# Tuning an antibody against archaeal Gar1

The starting design was an antibody Fv modelled against archaeal Gar1, a protein of the H/ACA RNA-protein complex.

Target: MLLFKSMGLLGKVLHLSKSGNIIVSSSKIRKLPRTGAKTFDSDRNTVGKISEVFGPVSSPYISVKPVKKDNDTLLGKMVYV

Starting design: VH: EVQLQESGPSLVKPSQTLSLTCSVTGDSVAYYMWSWIRKFPGNKLEYMGYILLDGNTDYHPSLKSRISITRDTSKNQYYLQLNSVTTEDTATYYCARSVPAYWGQGTSVTVSS VL: DIVLTQSPATLSVTPGDSVSLSCRASQSVSYFLHWYQQKSHESPRLLIKYATTRESGIPSRFSGSGSGTDFTLSINSVETEDFGMYFCQQSLYTPYTFGGGTKLEIK

Backbone model:
């Protein structure tokens, strides 16, 4: 039996920090994301986990601690929860 | 490891402008949120304001008319300017990567004639 | 402004005791509540972020709980290095605010 689960949009990858974290810009957020939640790319590969949520409550920035070191291909891409 | 170091004068006269520099290593001031926090005599902490990765700032309402937080990404520094200081601005000033805060070492500033 | 009320103001304990420090917000801050420790002549140190997440390098005897308006920092078996000031801070709505602190001191 196959289960399909739709992914919720988290936002767009803006930057990779020097410490290796992925900085995501959110918009039109309905519910503040929970730290520790897993994040995925558009192919459902695990990107990492939410470590920080900061900035304006209606459109926060999100820091994701990635599972792998080299994430340059994610720049400008959408990530999901 | 992100590290933050405050620098600037330890003594400022009333009515003058307090200017502090935060030098950052281990991360870029172009990312995250960068703030100034001060601790008054008596152990009261005040979050003065921040500059966000998009360049937007937010200031404590009581300071909004006289505070400025700016950054220089090429030097990896950000700055506090507090105009028209009084003795009530005497405090230890911290820069921090926020939130949650990862604090600098702090610099003591006395406002006195 | 969201007021954070910390209690007790001072907590006197013997090393080995287990303690709980309270932080109450005047309105809900969801899970956007952080705990810091500050020892004399040192900068504050992050202990717990987002109510419950222990910061890397913080001993497991520290834990955080709560959400909304009522938050607790627990220290299981206090050690001599734990004495100092503890502050809570909310980061949901600006201006971000700190609690007045709890002093943990040796009995």
């Amino acid at each position: 039996m196959l289960l399909f689960k739709s992914m919720g949009l988290l936002g767009k990858v803006l930057h990779l920090s020097k410490s290796g974290n992925i900085i995501v810009s959110s918009s039109k957020i309905r519910k503040l994301p929970r730290t520790g939640a897993k994040t995925f790319d558009s192919d459902r590969n695990t990107v990492g986990k939410i470590s920080e949520v900061f900035g304006p409550v209606s459109s926060p920035y999100i820091s994701v601690k990635p599972v792998k070191k080299d994430n340059d291909t994610l720049l400008g891409k959408m990530v999901y929860v | 490891e992100v590290q933050l170091q405050e620098s600037g004068p330890s003594l400022v006269k009333p009515s003058q402008t307090l200017s502090l520099t935060c030098s950052v290593t281990g991360d870029s001031v172009a990312y995250y949120m960068w703030s100034w926090i001060r601790k008054f005599p008596g152990n009261k902490l005040e979050y003065m304001g921040y500059i966000l990765l998009d360049g937007n700032t937010d200031y404590h309402p009581s300071l909004k008319s006289r505070i400025s937080i700016t950054r220089d990404t090429s030097k990896n520094q950000y700055y506090l300017q507090l105009n028209s200081v009084t003795t009530e601005d005497t405090a230890t000033y911290y820069c921090a990567r926020s939130v949650p805060a990862y604090w600098g070492q702090g610099t003591s500033v006395t406002v006195s004639s | 402004d969201i007021v954070l009320t910390q209690s007790p103001a001072t907590l006197s304990v013997t090393p080995g005791d287990s303690v709980s420090l309270s932080c109450r917000a005047s309105q809900s801050v969801s899970y956007f509540l952080h705990w810091y420790q500050q020892k004399s002549h040192e900068s504050p140190r992050l202990l717990i972020k987002y109510a419950t997440t222990r910061e890397s390098g913080i001993p497991s005897r520290f834990s955080g709980s709560g959400s909304g308006t009522d938050f607790t920092l627990s220290i299981n078996s206090v050690e001599t290095e734990d004495f100092g000031m503890y502050f809570c801070q909310q980061s949901l709505y600006t201006p971000y605010t700190f609690g007045g602190g709890t002093k943990l001191e040796i009995k």

Antibody residues are marked HC (heavy chain) or LC (light chain) and numbered sequentially along each chain; unmarked residues belong to Gar1. All structures and binding outcomes here were computed, not measured.

The HC lay across the strand residues His15, Ser17, Ile23, Phe54 and Tyr61, with its third loop at Glu52. The LC met Val53, Val57 and the loop from Leu32 to Thr35. Each design was built on and compared with the best so far, called the parent.

## HC Leu53 to Ala, LC Tyr31 to Lys

HC Leu53 rested on Phe54 and Tyr61, while LC Tyr31 lay against Arg34 and hydrogen-bonded to the Pro33 backbone. Predicted binding fell sharply with these changes. The alanine reached only Tyr61, and the lysine made no lasting contact. Lost nonpolar surface and a positive charge near Arg34 may both have hurt.

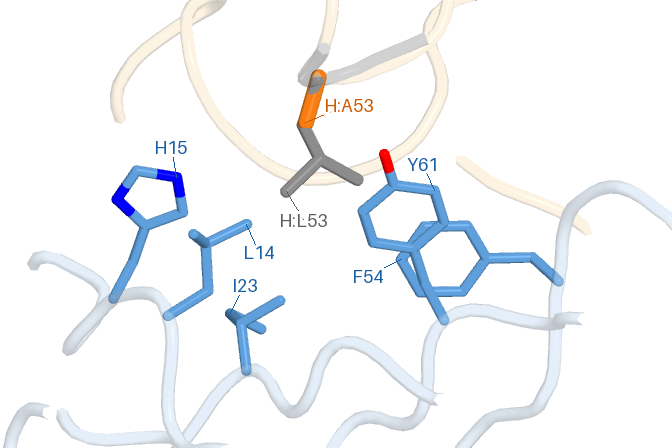
HC Leu53 to Ala near Phe54 and Tyr61, with the old side chain gray, the new one orange and the target blue. These views use one predicted model apiece and draw its polar contacts as dashes; the text follows the consensus of the predictions, so the two can differ.

## HC Asp27 to Asn, LC Phe32 to Ile

HC Asp27 hydrogen-bonded to Ser19 and the Lys18 backbone, and LC Phe32 touched Leu32 and Val53. The new modelled interface was far worse than the parent's. Asparagine held neither bond, perhaps because it is a weaker acceptor than aspartate, and isoleucine missed Val53.

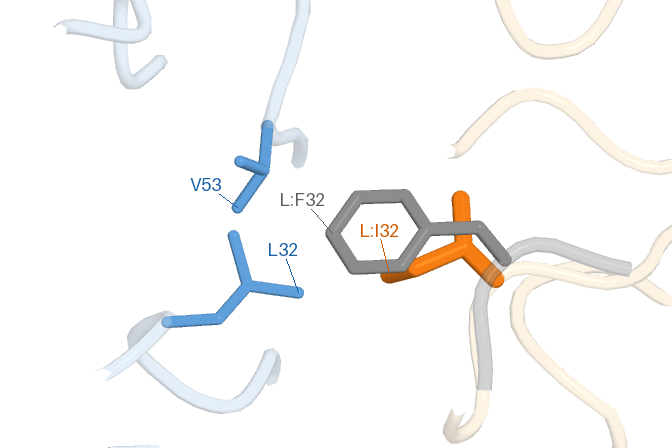
LC Phe32 to Ile beside Leu32 and Val53.

## HC Leu52 to Tyr, LC Phe32 to Tyr

HC Leu52 sat against Phe54, Gly55 and Tyr61, and LC Phe32 against Leu32 and Val53. Two tyrosines here were predicted to reduce affinity greatly. No reliable pose emerged, so crowding by either larger side chain was only a guess.

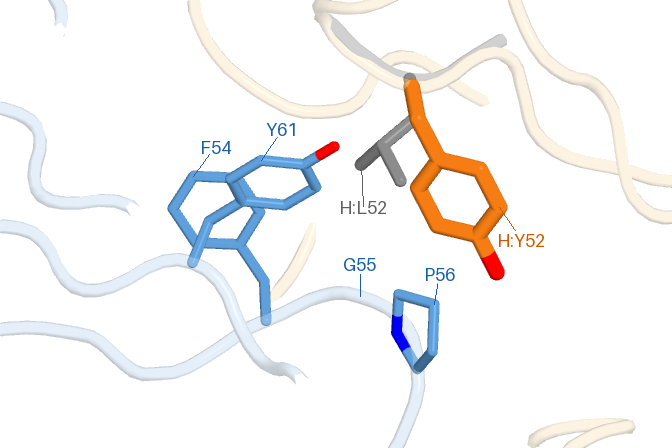
HC Leu52 to Tyr near Phe54, Gly55 and Tyr61.

## HC Leu52 to Trp, LC Phe32 to Tyr

The same two contact sites now received tryptophan and tyrosine. This design was expected to bind far less tightly than the parent. Again its placement was uncertain, though tryptophan may have been too bulky to lie against the backbone at Gly55.

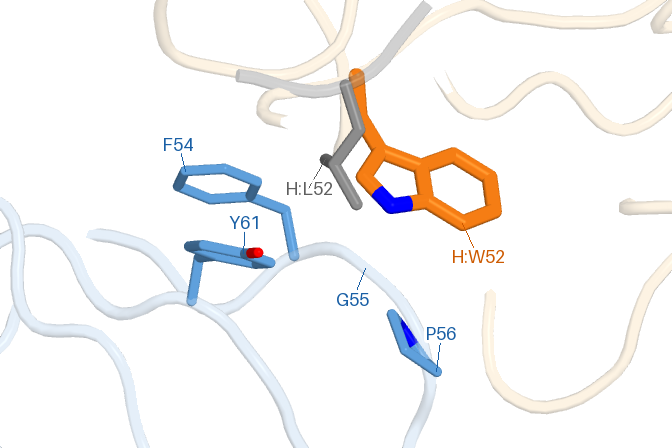
HC Leu52 to Trp near Phe54, Gly55 and Tyr61.

## HC Leu52 to Phe, HC Leu53 to Ile

Both leucines covered Phe54 and Tyr61, with HC Leu52 also on Gly55. Computed binding dropped steeply. The replacements kept those contacts and phenylalanine added Pro56, but the first HC loop lost contacts with Ser17, Lys18 and Ser19. Reshaping one patch may have unsettled its neighbor.

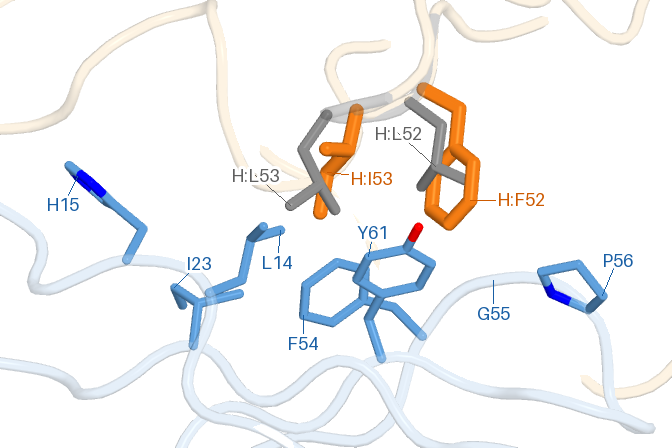
HC Leu52 to Phe and HC Leu53 to Ile around Phe54, Pro56 and Tyr61.

## HC Tyr32 to Asp, LC Phe32 to Tyr

HC Tyr32 hydrogen-bonded to Ser17, Ser19 and Asn21 and pressed on Ile23 and Phe54; LC Phe32 touched Leu32 and Val53. The predicted interface came out about equal to the parent's, and the parent stayed.

Aspartate gave up those contacts and sat near the like-charged Glu52. That glutamate switched partners from HC Arg97 and HC Pro100 to HC Ser98 and HC Val99, which perhaps compensated. LC Tyr32 kept both contacts, pointing to HC position 52 as the likelier problem in the earlier pairings.

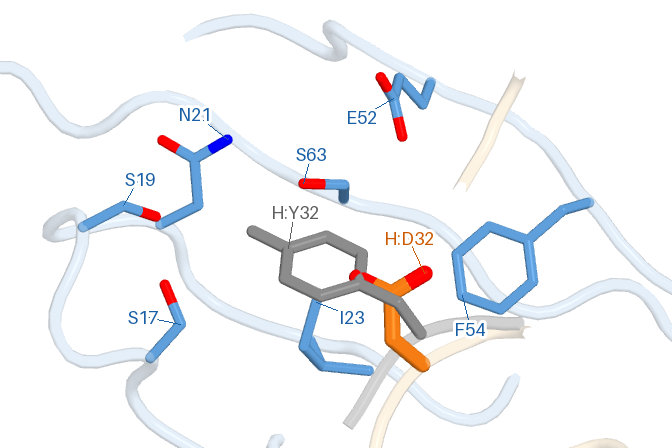
HC Tyr32 to Asp among Ser17, Asn21, Glu52 and Phe54.

## HC Tyr31 to Leu, LC Thr53 to Ile

HC Tyr31 lay on His15 and Ser17, while LC Thr53 only grazed Thr35. Together the changes were predicted to weaken affinity severely. With no dependable pose, contacts could not explain why.

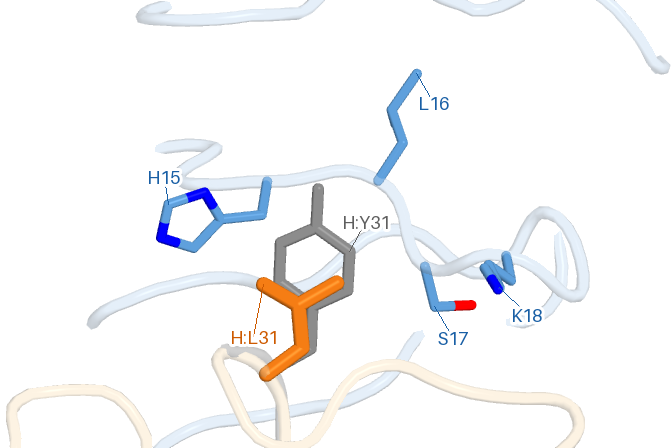
HC Tyr31 to Leu near His15 and Ser17.

## LC Tyr31 to Lys, LC Tyr96 to Leu

LC Tyr31 held Pro33 and Arg34, and LC Tyr96 brushed Gly55. Much weaker binding than the parent's was expected of this design. It had no trustworthy pose, but a second setback involving this lysine was consistent with repulsion from Arg34.

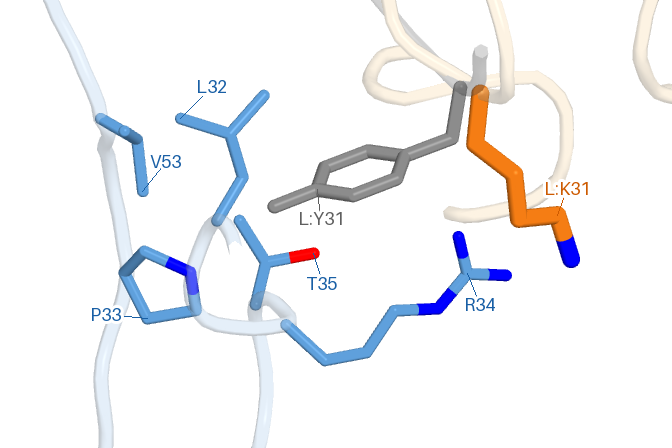
LC Tyr31 to Lys, laid onto the parent's pose, near Pro33 and Arg34.

## HC Arg97 to Gln, LC Leu92 to Tyr

HC Arg97 formed a salt bridge with Glu52, and LC Leu92 touched Val57. Predicted binding rose, and this design became the parent.

Glutamine made no stable contact, but HC Ser98 hydrogen-bonded to Glu52 and HC Val99 settled against it. LC Lys49 gained a hydrogen bond to Ser51, and LC Tyr92 stayed on Val57. Exposed salt bridges often contribute little, since both charges must shed water, so the rearrangement may have been a good trade. Neither change was tested alone on the starting design.

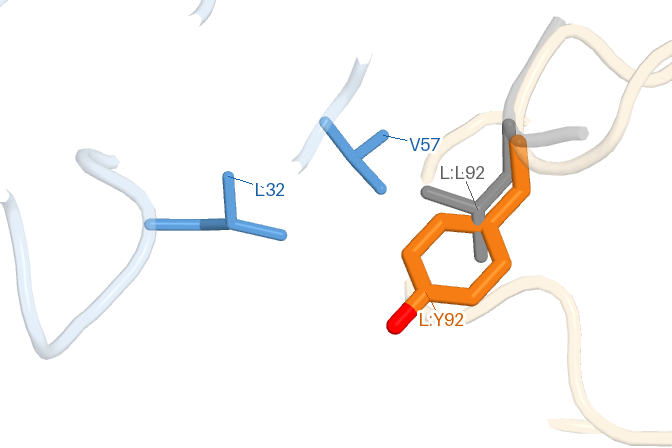
LC Leu92 to Tyr near Leu32 and Val57.

## HC Tyr32 to Phe, LC Lys49 to Asn

In the new parent, HC Tyr32 hydrogen-bonded to Ser17 and Asn21, and the framework residue LC Lys49 to Ser51. The modelled interface was worse after these changes. Phenylalanine kept the ring's packing, but all those bonds disappeared, as did one from LC Thr53 to Thr35. Since HC Tyr32 had been replaced before at little predicted cost, the shorter LC side chain may have mattered more.

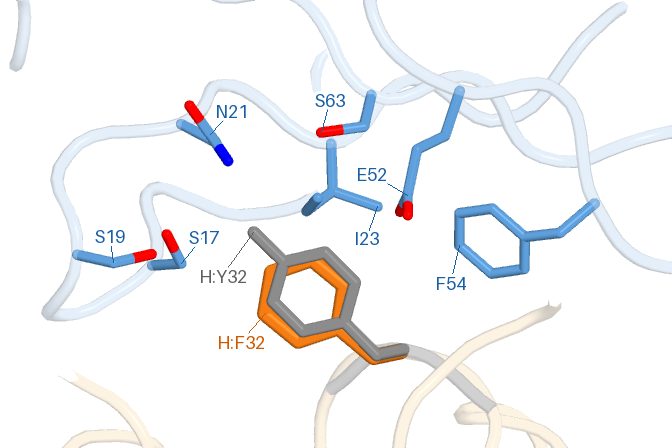
HC Tyr32 to Phe among Ser17, Asn21, Ile23 and Phe54.

## HC Tyr31 to Ile, LC Tyr31 to Phe

HC Tyr31 had covered His15 and Ser17, while LC Tyr31 had met Arg34 and the Pro33 backbone. The pair was predicted to enhance affinity, and both changes were carried forward.

Isoleucine added Ile23 to the old contacts. Phenylalanine gave up the backbone hydrogen bond but touched Leu32 as well as Arg34. HC Asp27 and HC Tyr32 also gained bonds to Ser19. Closer nonpolar fit at either site could have seated the antibody better.

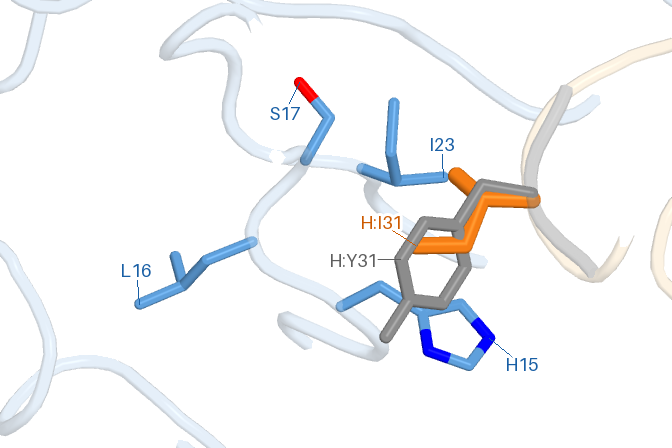
HC Tyr31 to Ile against His15, Ser17 and Ile23.

## LC Lys49 to Arg, LC Thr53 to Ile

LC Lys49 hydrogen-bonded to the side chain and backbone of Ser51, and LC Thr53 to Thr35. This design was expected to bind less tightly than the parent. Arginine kept the backbone bond and formed a salt bridge with Glu52, while isoleucine merely leaned on Thr35. LC contacts with Leu32, Val53 and Val57 slipped, suggesting that the bulkier pair shifted the chain.

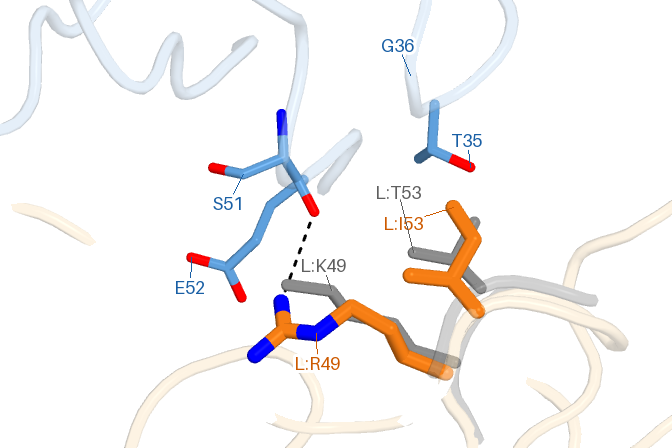
LC Lys49 to Arg and LC Thr53 to Ile near Thr35, Ser51 and Glu52.

## HC Val99 to Leu, LC Tyr50 to Gly

HC Val99 touched Glu52. LC Tyr50 lay across Thr35, Glu52 and Val53, hydrogen-bonding to the Val53 backbone. Predicted binding was roughly flat, and the parent was kept. Both replacements made only glancing contact, and the contacts did not explain why losing the ring cost so little.

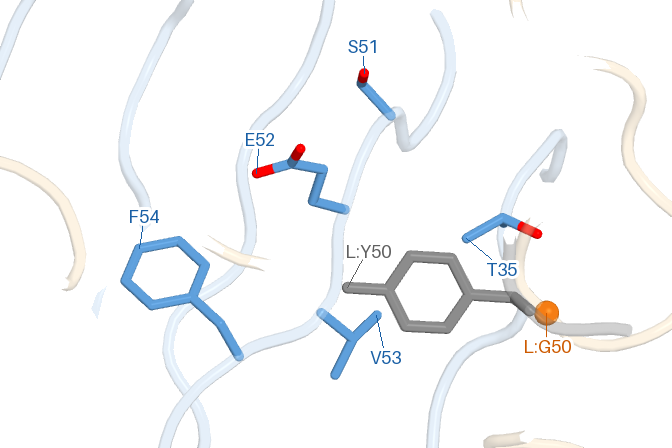
LC Tyr50 to Gly near Thr35, Glu52 and Val53.

## HC Leu52 to Gly, LC Tyr50 to Arg

HC Leu52 covered Phe54, Gly55 and Tyr61, and LC Tyr50 spanned Thr35, Glu52 and Val53. The computed interface was far poorer than the parent's, with no credible pose. Glycine would have uncovered the aromatic patch, and arginine may have fitted badly.

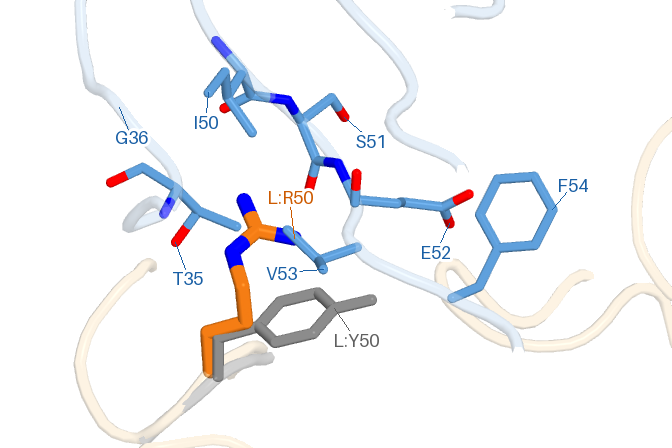
LC Tyr50 to Arg, laid onto the parent's pose, near Thr35, Glu52 and Val53.

## HC Ile31 to Leu, LC Tyr96 to Val

HC Ile31 touched His15, Ser17 and Ile23, while LC Tyr96 skimmed Gly55. These changes were predicted to cut affinity heavily. Leucine missed Ile23, valine had no steady partner, and LC Phe32 lost Val57. Isoleucine's branching may have fitted better, or LC Tyr96 may have supported the surrounding loops.

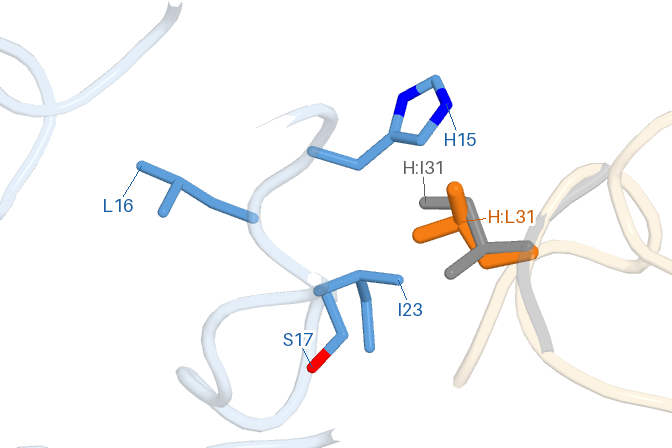
HC Ile31 to Leu near His15, Ser17 and Ile23.

## HC Tyr50 to Glu, LC Tyr50 to Phe

HC Tyr50 lightly touched Pro56, and LC Tyr50 lay on Thr35, Glu52 and Val53. The design was expected to bind far more weakly than the parent, and no clear pose was found. Since even glycine had been tolerated at LC position 50, the new HC charge was the stronger suspect.

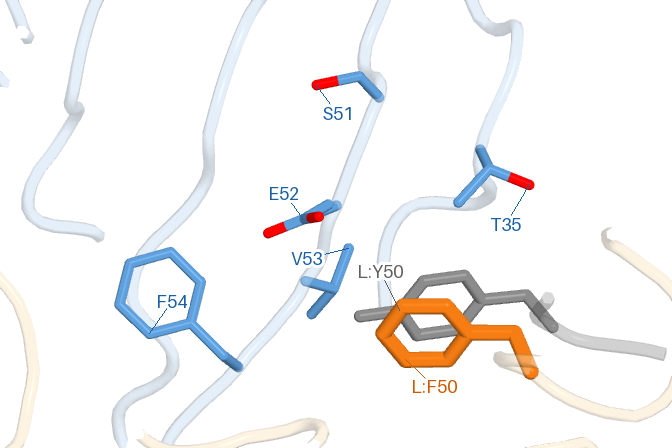
LC Tyr50 to Phe near Thr35, Glu52 and Val53.

## HC Met33 to Phe, LC Tyr92 to Leu

HC Met33 rested on Phe54, and LC Tyr92 on Val57. Predicted binding went far down. Phenylalanine still touched Phe54, but the restored leucine only grazed Leu32 and Val57, and contacts with Ser19 and elsewhere on the LC loosened. A rigid ring replacing flexible methionine, or the smaller LC residue, may have disturbed the fit.

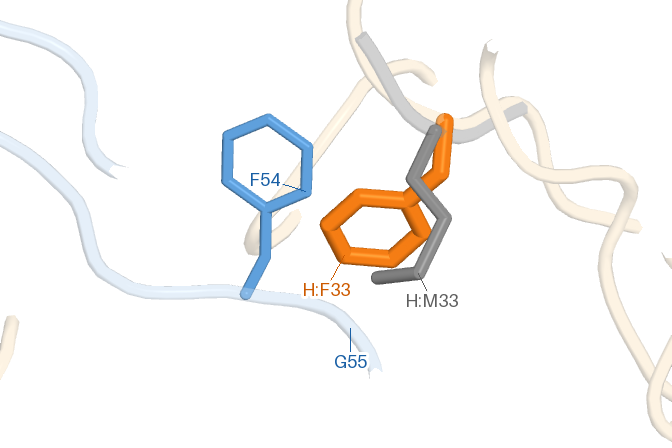
HC Met33 to Phe beside Phe54 and Gly55.

## What Gar1 wants from a binder

The best design combined HC Tyr31 to Ile, HC Arg97 to Gln, LC Tyr31 to Phe and LC Leu92 to Tyr. Its modelled interface was confident, and its predicted binding was far better than the start's.

Final design: VH: EVQLQESGPSLVKPSQTLSLTCSVTGDSVAIYMWSWIRKFPGNKLEYMGYILLDGNTDYHPSLKSRISITRDTSKNQYYLQLNSVTTEDTATYYCAQSVPAYWGQGTSVTVSS VL: DIVLTQSPATLSVTPGDSVSLSCRASQSVSFFLHWYQQKSHESPRLLIKYATTRESGIPSRFSGSGSGTDFTLSINSVETEDFGMYFCQQSYYTPYTFGGGTKLEIK

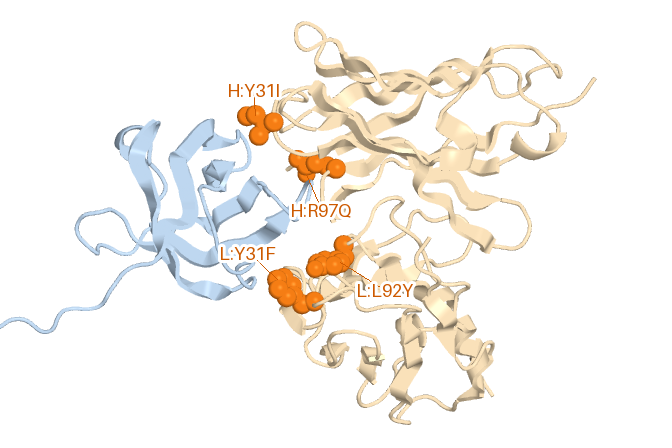
The final complex, with Gar1 pale blue, the antibody pale orange and changed side chains as orange spheres.

Because changes came in pairs, single-position preferences remain inferences. The predictions favored medium-sized nonpolar side chains over Phe54, Tyr61 and Ile23: HC Ile31, HC Met33, HC Leu52 and HC Leu53. They favored aromatic rings at LC positions 31, 32 and 92, covering Leu32, Val53 and Val57.

The favored polar contacts were HC Asp27 at Lys18 and Ser19, HC Ser98 at Glu52, LC Lys49 at Ser51 and LC Thr53 at Thr35. A salt bridge to Glu52 was unnecessary, and the well-connected HC Tyr32 and LC Tyr50 could each be replaced in one pairing at little predicted cost.

The predictions argued against aromatics or glycine at HC position 52, leucine at HC position 31, lysine facing Arg34, and replacing HC Tyr50 or LC Tyr96, however little those two touched the target.